Side-chain swaps in a minibinder against a Sphingobacterium cyclic nucleotide-binding domain protein

The surface this binder covers runs from a strand bearing a tryptophan, across a helix of alanine, phenylalanine and basic residues, to a stretch that mixes aromatic and polar side chains. It belongs to a cyclic nucleotide-binding domain-containing protein from an unclassified Sphingobacterium, and the sequence may represent just one domain.

Target sequence: MLSNFKNHIGKHVAISDEQFEAIVPYFEVLDVKKKAHLQNPGQAHLYNYFVLDGCLRMYTLHEKGQELTCDFALESWWICDQKAYIGKQESNCAIQAVENSRILRISRDQELLLLQEQAFIQSYFLQVYQKAYAAAQFRNKLFKLHSKEEIFIQFNNNFPDFVQRVPQYLIASYLGLTPEYLSEIRKKMFS

Starting design, a helical minibinder of 64 residues: MTEEEREKALEELKEEIRREGEEAKKFGYKGRLSMNAMFDIYFDFKDKGFSFDEVIEIAKEVLS

Folding the sequences together gives this model.
């Protein structure tokens, strides 16, 4: 059932069947429908989410109710409002399934207990957080160095399957464009 | 790093990219990789001297 998760961990740290069975009880498995929310803005009981299959996004609301998409997670990636999760505070972010998804979730208390009781997994989480930090830095630089149109062109050229998989209005939300303007950009690219 | 070591690392990188492309097809991708997957590969090979841009370009060639 969770062989994909074991294989993913195994790319980062040596893990036996016995060790994997020991960590499984810390997690909950959920199947979520497209557009369903896993977390609502203002929620205080937060989870770290791992994508087994599907796509999640995290977004925040502007004062006028606009959804500002901050991040996506596809298979084998984690997504979490880490500041609120670590601090056990309310999050201003929502987490939503972009498509039908199967995920793992772990509460902060269970994550701390897991790291304490199954020390071998600490190296895995260190690498996960290092990758997440590097990816966040890369995205921050990208958005500062380029126009929104240039960023879309780079995404379309470098990650075309991602651009095709994710609904265009969510890509527009992520780039800070209207869906209409993104449509115009696409028309210019494909004449 | 010697030219021989660089060549060996490049072949290892290409093989990992091919393997990840096959896994991506199981999740509905057409054999190309997401930014998440490319970051995973980049980190697996960070000590071999490949930049993230190099990983992207090599992946485009291998999976084209």
């Amino acid at each position: 059932m969770l062989s994909n998760f074991k294989n993913h961990i195994g790319k980062h740290v040596a893990i036996s069947d016995e060790q994997f069975e020991a960590i499984v009880p810390y997690f909950e498995v959920l199947d979520v429908k497209k557009k369903a929310h896993l977390q609502n803005p203002g929620q205080a009981h937060l989870y770290n989410y791992f994508v087994l299959d599907g796509c999640l996004r995290m977004y925040t609301l502007h004062e006028k109710g606009q959804e500002l998409t901050c991040d996506f997670a596809l298979e084998s990636w984690w997504i979490c409002d880490q500041k609120a999760y670590i601090g056990k505070q309310e999050s201003n972010c929502a987490i939503q399934a972009v498509e039908n998804s199967r995920i793992l979730r772990i509460s902060r208390d269970q994550e701390l207990l897991l790291l304490q009781e199954q020390a071998f997994i600490q190296s895995y989480f260190l690498q996960v957080y290092q990758k997440a930090y590097a990816a966040a830095q890369f995205r921050n630089k990208l958005f500062k160095l380029h126009s929104k149109e240039e960023i879309f062109i780079q995404f379309n050229n470098n990650f075309p399957d991602f651009v095709q998989r994710v609904p265009q209005y969510l890509i527009a939300s992520y780039l800070g464009l209207t869906p209409e303007y993104l449509s115009e950009i696409r028309k210019k690219m494909f004449s | 790093m010697t030219e021989e070591e660089r060549e060996k690392a490049l072949e290892e990188l290409k093989e990992e990219i091919r393997r990840e492309g096959e896994e991506a097809k199981k999740f509905g991708y057409k054999g190309r990789l997401s930014m998440n997957a490319m970051f995973d590969i980049y980190f697996d090979f960070k000590d071999k001297g490949f930049s993230f841009d190099e990983v992207i370009e090599i992946a485009k060639e291998v999976l084209s």

All structures and binding effects here are computed, and only experiments could confirm them.

In the starting model, the binder's second helix lies against target Trp77 and the helix carrying Lys131 and Phe138. The preceding binder loop meets target Asp161, the third helix reaches target Asn158 and Phe159, and the first helix forms a salt bridge with target Lys11. Each round is built from the running best and compared with it.

Round 1. With D40S, the modelled interface deteriorates sharply. Binder Asp40, on the second helix, rests against target Trp77, hydrogen bonds to it and forms a salt bridge with target Lys131. The serine variant has no reliable placement on the target, probably because a shorter, uncharged side chain cannot take over these interactions. The starting design remains the running best.

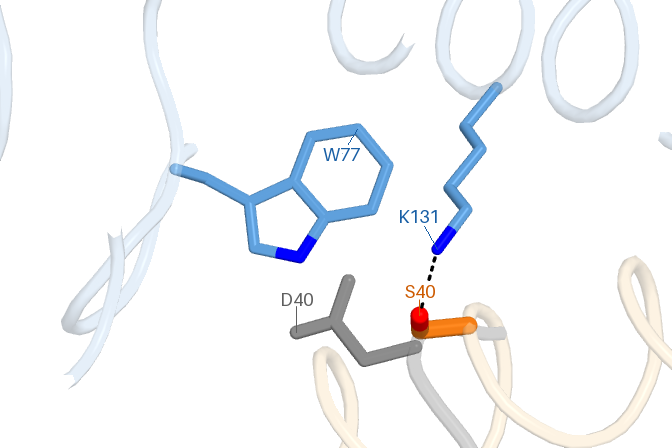
D40S beside target Trp77 and Lys131, with the old side chain in gray, the new one in orange and target residues in blue. Only one of the repeated predictions is pictured each time, with dashes for its possible hydrogen bonds; the text follows the consensus of the predictions, so the two can differ.

Round 2. M35L/N36E comes out about level in the prediction and is not kept. In the binder's second helix, Leu35 touches target Phe138, Arg139 and Phe159 just as methionine does, so one hydrophobic side chain appears to stand in for another. Binder Glu36 still lies against target Trp77 but lacks the hydrogen bonds that Asn36 makes with that residue and with the backbone of target Leu74. Those bonds seem dispensable here, although the paired swaps could offset each other.

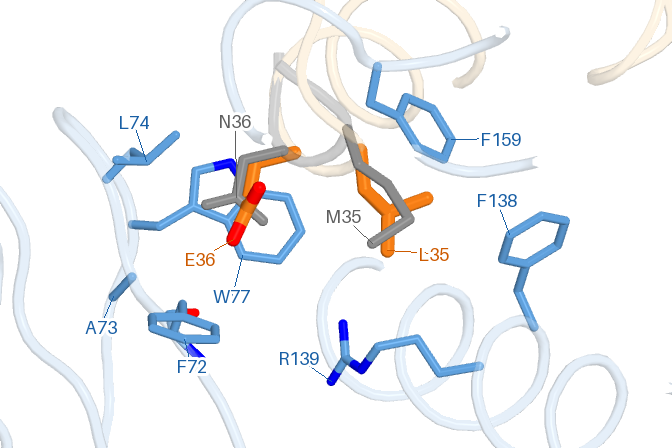
M35L/N36E with target Leu74, Trp77, Phe138, Arg139 and Phe159.

Round 3. F39A/E57F falls far behind in the prediction and is dropped. Binder Phe39 spans target Trp77, Ala134, Ala135 and Phe138, whereas binder Glu57, on the third helix, has no consistent partner on the target. The variant yields no dependable complex. Loss of the ring at 39 is the likelier cause, since small target alanines leave space that a large side chain can fill, but neither swap is tested alone.

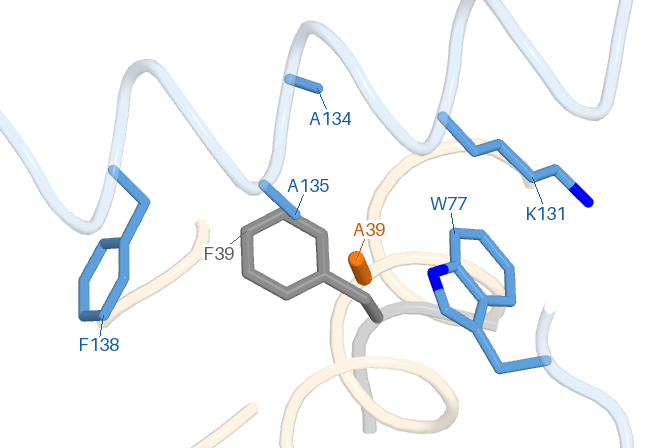
F39A with target Trp77, Lys131, Ala134, Ala135 and Phe138.

Round 4. Under N36Y/F43S, the modelled interface deteriorates severely, so the starting design stays. Binder Asn36 sits by target Leu74 and Trp77, and binder Phe43, farther along the second helix, covers target Gln130, Lys131 and Ala134. Tyrosine may crowd the first site while serine strips nonpolar surface from the second. The variant's position is too uncertain to show which matters more.

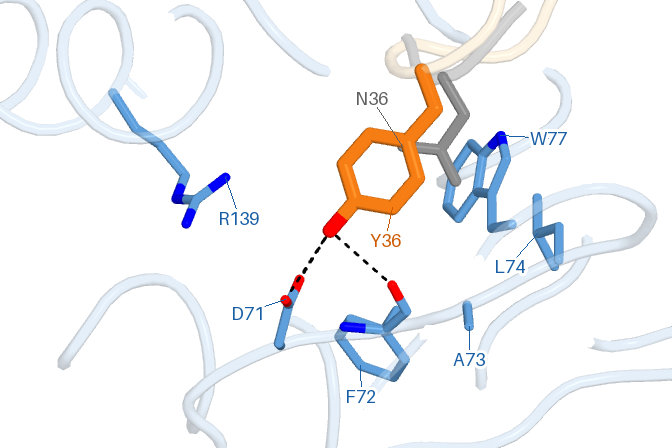
N36Y among target Phe72, Ala73, Leu74, Trp77 and Arg139.

Round 5. With M35F, the modelled interface improves, and this variant becomes the running best. Binder Phe35 keeps methionine's contacts with target Phe138, Arg139 and Phe159 and also reaches target Ala135. Nearby, binder Phe39 trades contact with target Phe138 for target Lys131. As a lone swap, M35F earns the credit, plausibly because a broad, rigid ring fills this partly aromatic site more completely than a flexible chain.

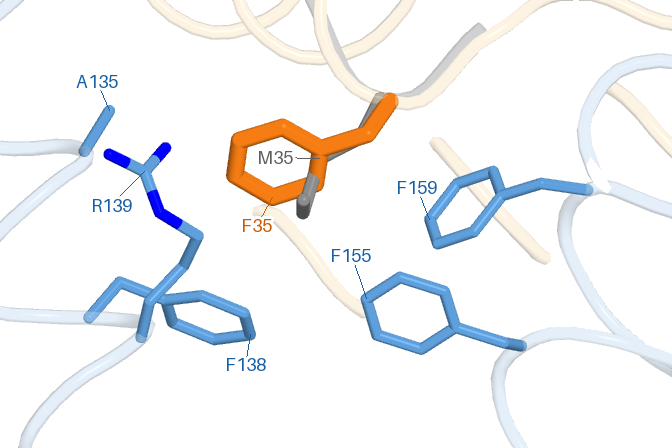
M35F with target Ala135, Phe138, Arg139, Phe155 and Phe159.

Round 6. F35N/F39Y/D40R comes out far behind in the prediction and is discarded. No trustworthy bound arrangement emerges, so any explanation rests on the old contacts. Binder Asn35 puts a small polar group where a ring meets target Phe138 and Phe159, and binder Tyr39 adds a hydroxyl near the target alanines. Binder Arg40 brings a positive charge to the position that pairs with target Lys131. Any of these could contribute.

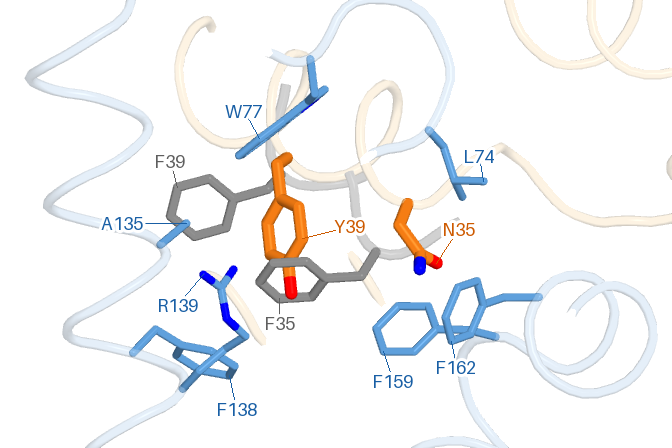
F35N/F39Y, overlaid on the earlier design's pose, with target Trp77, Ala135, Phe138 and Phe159.

Round 7. F43R/I56D makes the modelled interface deteriorate greatly, leaving the running best unchanged. Binder Phe43 lies along target Gln130 and Lys131, and binder Ile56, on the third helix, leans on target Asn158. With both replaced by charged residues, the model cannot settle the binder on the target. Arginine may be repelled by target Lys131, and aspartate may be costly to shield from water, but their shares are unknown.

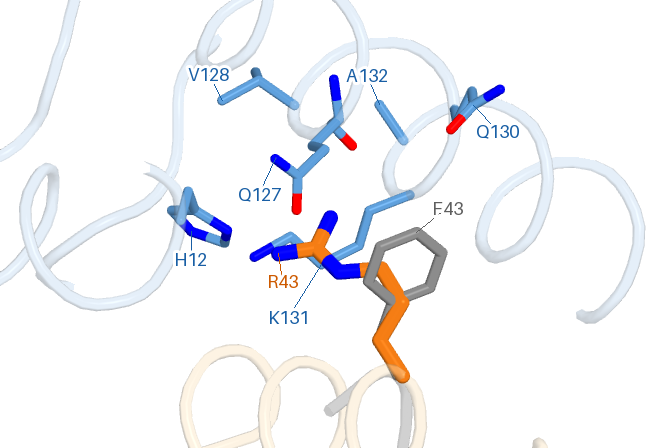
F43R, placed on the earlier design's pose, with target His12, Gln127, Gln130 and Lys131.

Round 8. Y29H/L33M/N36Q comes out ahead in the prediction, and all three swaps join Phe35 in the running best. In the binder loop, His29 gives up tyrosine's hydrogen bond to target Arg165, stays against that residue and hydrogen bonds to target Asp53 and Glu75. Where binder Leu33 only grazes target Asn158 and Phe159, Met33 settles against target Phe159, Pro160 and Asp161, with main-chain hydrogen bonds to target Asp161 and Phe162. Binder Gln36, longer than asparagine, bonds to the backbone of target Phe72 instead of Leu74, while touching Leu74 and keeping its hold on target Trp77. Elsewhere, binder Phe52 gains contact with target Phe159, binder Lys30 loses its backbone bond to target Asp161, and binder Arg32 leaves target Pro160. A closer-fitting loop may explain the gain, but no single swap can claim it.

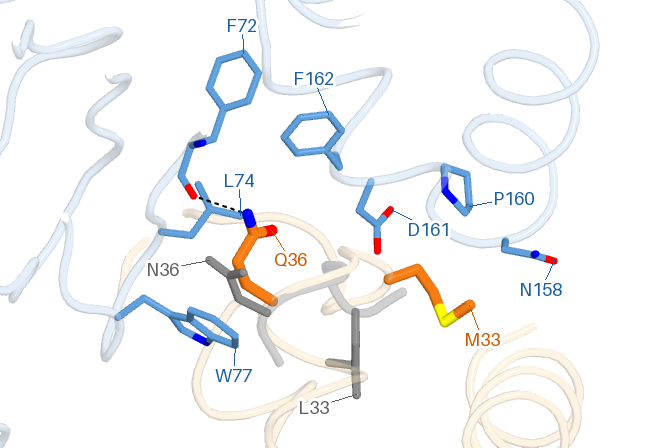
L33M/N36Q with target Phe72, Leu74, Trp77, Pro160, Asp161 and Phe162.

Round 9. With F27N/R32I, the modelled interface improves greatly, and both swaps are carried forward. Binder Phe27, on the first helix, merely brushes target Asn4 and Asp53, and Asn27 makes no lasting contact. Binder Ile32 keeps the same backbone hydrogen bond to target Asp161 as arginine. These contacts do not explain so large a gain; an effect on the loop's own shape is one possibility.

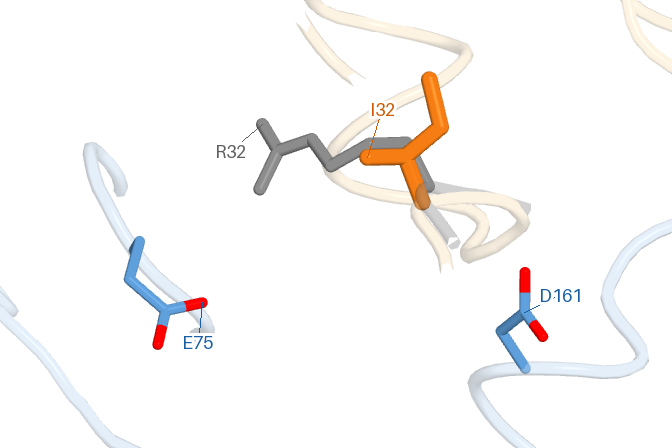
R32I near target Glu75 and Asp161.

Round 10. I56G/K60E lands far behind in the prediction and is set aside. On the third helix, binder Ile56 contacts target Asn158 and Phe159, while binder Lys60 lies against Asn158 and hydrogen bonds to it and to the backbone of target Asn157. The variant finds no convincing fit. Glycine removes the packing side chain and may loosen the helix, and a glutamate side chain cannot donate hydrogen bonds as lysine does, so either swap could be responsible.

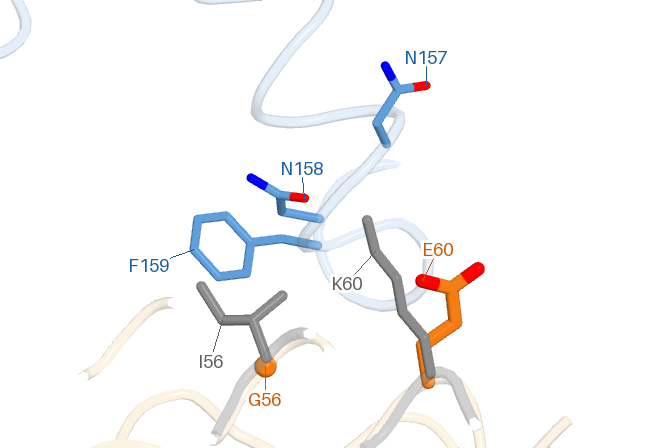
I56G/K60E, overlaid on the earlier design's pose, with target Asn157, Asn158 and Phe159.

Round 11. The modelled interface deteriorates with D40P, and aspartate stays. Binder Pro40 still touches target Trp77, but the hydrogen bonds to target Ser76 and Trp77 and the salt bridge to target Lys131 disappear. Binder Glu16 also loses its salt bridge with target Lys11, and binder His29 parts from target Glu75 and Arg165. New packing by binder Lys30, Phe39 and Phe43, on target Arg165, Phe138 and Ala134 respectively, apparently fails to compensate. Together with D40S, this suggests that the carboxylate itself matters.

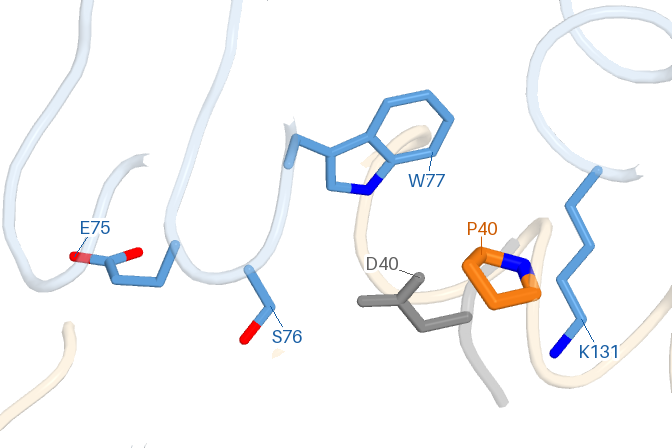
D40P with target Glu75, Ser76, Trp77 and Lys131.

Round 12. K30S/Q36F/I56L comes out behind in the prediction and is not adopted. Binder Ser30 exchanges lysine's contact with target Gln164 for a hydrogen bond to target Asp161, and binder Leu56 keeps isoleucine's partners. Binder Phe36 spreads over target Phe72, Ala73, Leu74, Trp77 and Phe162 but forfeits glutamine's hydrogen bond to the Phe72 backbone. Covering a polar backbone group without bonding to it may outweigh the wider packing, though the other swaps could share the blame.

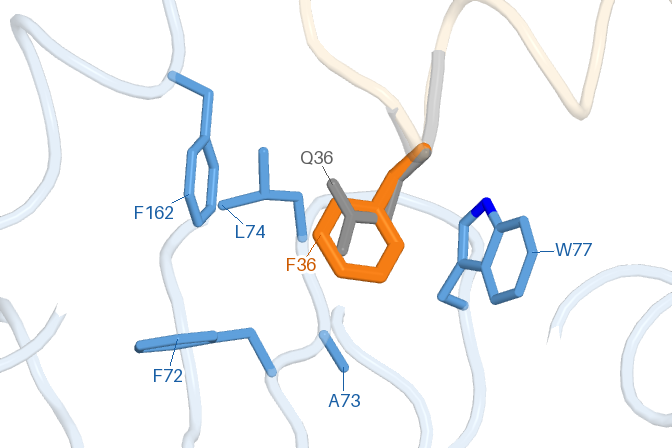
Q36F with target Phe72, Ala73, Leu74, Trp77 and Phe162.

Round 13. With E16D/D40N/F43A, the modelled interface deteriorates heavily, and the running best stands. Binder Glu16 and Asp40 form salt bridges with target Lys11 and Lys131 respectively, and binder Phe43 covers target Gln130 and Lys131. The swaps shorten the first acid, neutralize the second and remove the ring, leaving no credible placement. Changing both the charge and the packing around target Lys131 is a plausible cause.

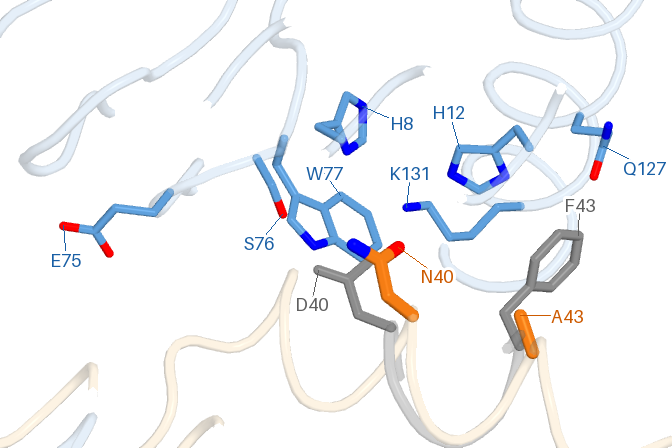
D40N/F43A, placed on the earlier design's pose, with target Ser76, Trp77, Gln127 and Lys131.

Round 14. K30E leaves the modelled interface essentially unchanged, so lysine is retained. In the binder loop, Lys30 rests on target Gln164, whereas Glu30 only skims it and target Asp161. Binder Arg19 also comes close to the like-charged target Lys11. Tolerance of a charge reversal suggests that the side chain at 30 contributes little.

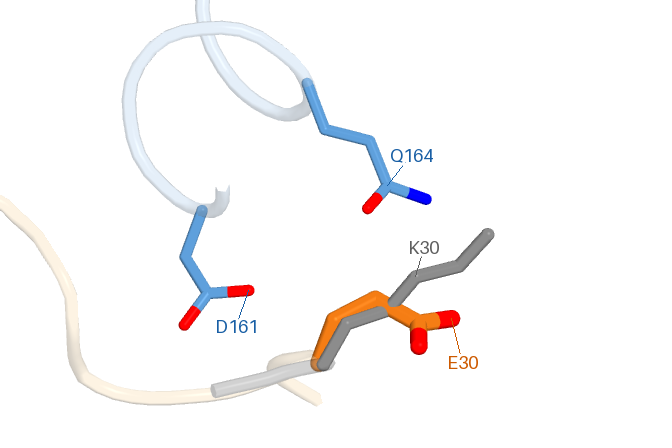
K30E beside target Asp161 and Gln164.

Round 15. H29F/I56D comes out far behind in the prediction and is rejected, with no well-defined complex to inspect. Phenylalanine cannot reproduce the hydrogen bonds from binder His29 to target Asp53 and Glu75, and aspartate puts a charge where binder Ile56 meets target Asn158 and Phe159. I56D also features in the large loss of round 7, which casts suspicion on it without isolating it.

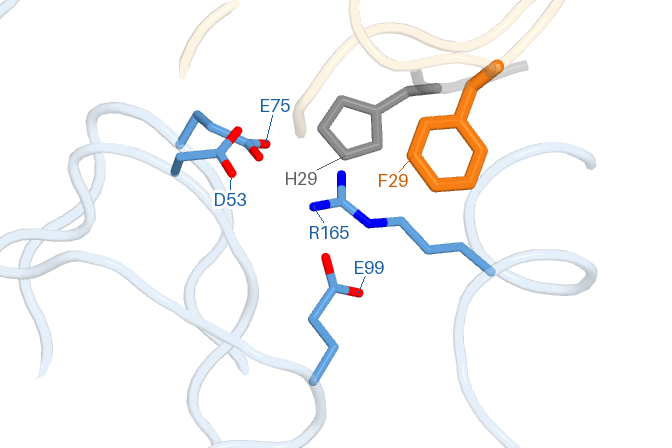
H29F, overlaid on the earlier design's pose, with target Asp53, Glu75, Glu99 and Arg165.

Round 16. Under H29R/F35K, the modelled interface deteriorates steeply, and neither swap is kept. Binder His29 lies against target Arg165, and binder Phe35 fills the site formed by target Ala135, Phe138, Arg139 and Phe159. The variant cannot be positioned reliably. Each swap would bring a positive charge near a target arginine, and lysine probably also suits the nonpolar surroundings of position 35 poorly.

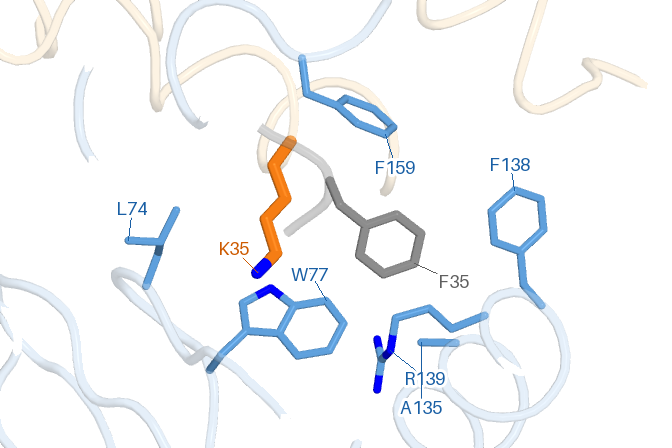
F35K, placed on the earlier design's pose, with target Ala135, Phe138, Arg139 and Phe159.

The best design overall is the one from round 9, which carries F27N/Y29H/R32I/L33M/M35F/N36Q and comes out far ahead of the start in the prediction.

Final sequence: MTEEEREKALEELKEEIRREGEEAKKNGHKGIMSFQAMFDIYFDFKDKGFSFDEVIEIAKEVLS

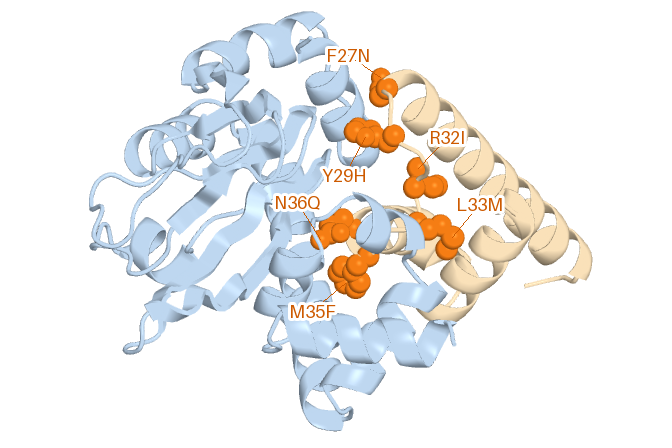
The whole final complex, with the target in pale blue, the binder in pale orange and side chains that differ from the start as orange spheres.

Against this target, the predictions favor a hydrophobic face on the binder's second helix, with polar partners beside it. The clearest evidence, from single swaps, supports phenylalanine at binder position 35, against target Phe138 and Phe159, and aspartate at 40, engaging target Ser76, Trp77 and Lys131. Combined swaps suggest keeping binder Phe39 and Phe43 along the target helix, as well as binder Ile56 and Lys60 as a nonpolar contact and a hydrogen-bond donor by target Asn158.

Around the binder loop, the predictions favor His29, Met33 and Gln36 as a set, supplying hydrogen bonds to the target's acids and backbone. They also favor binder Asn27 with Ile32, for reasons that remain unclear, while position 30 accepts either charge. They disfavor designs that remove the acid at 40, shrink the rings at 39 or 43, place a bulky aromatic at 36, or put polar or charged side chains at 35 or 56.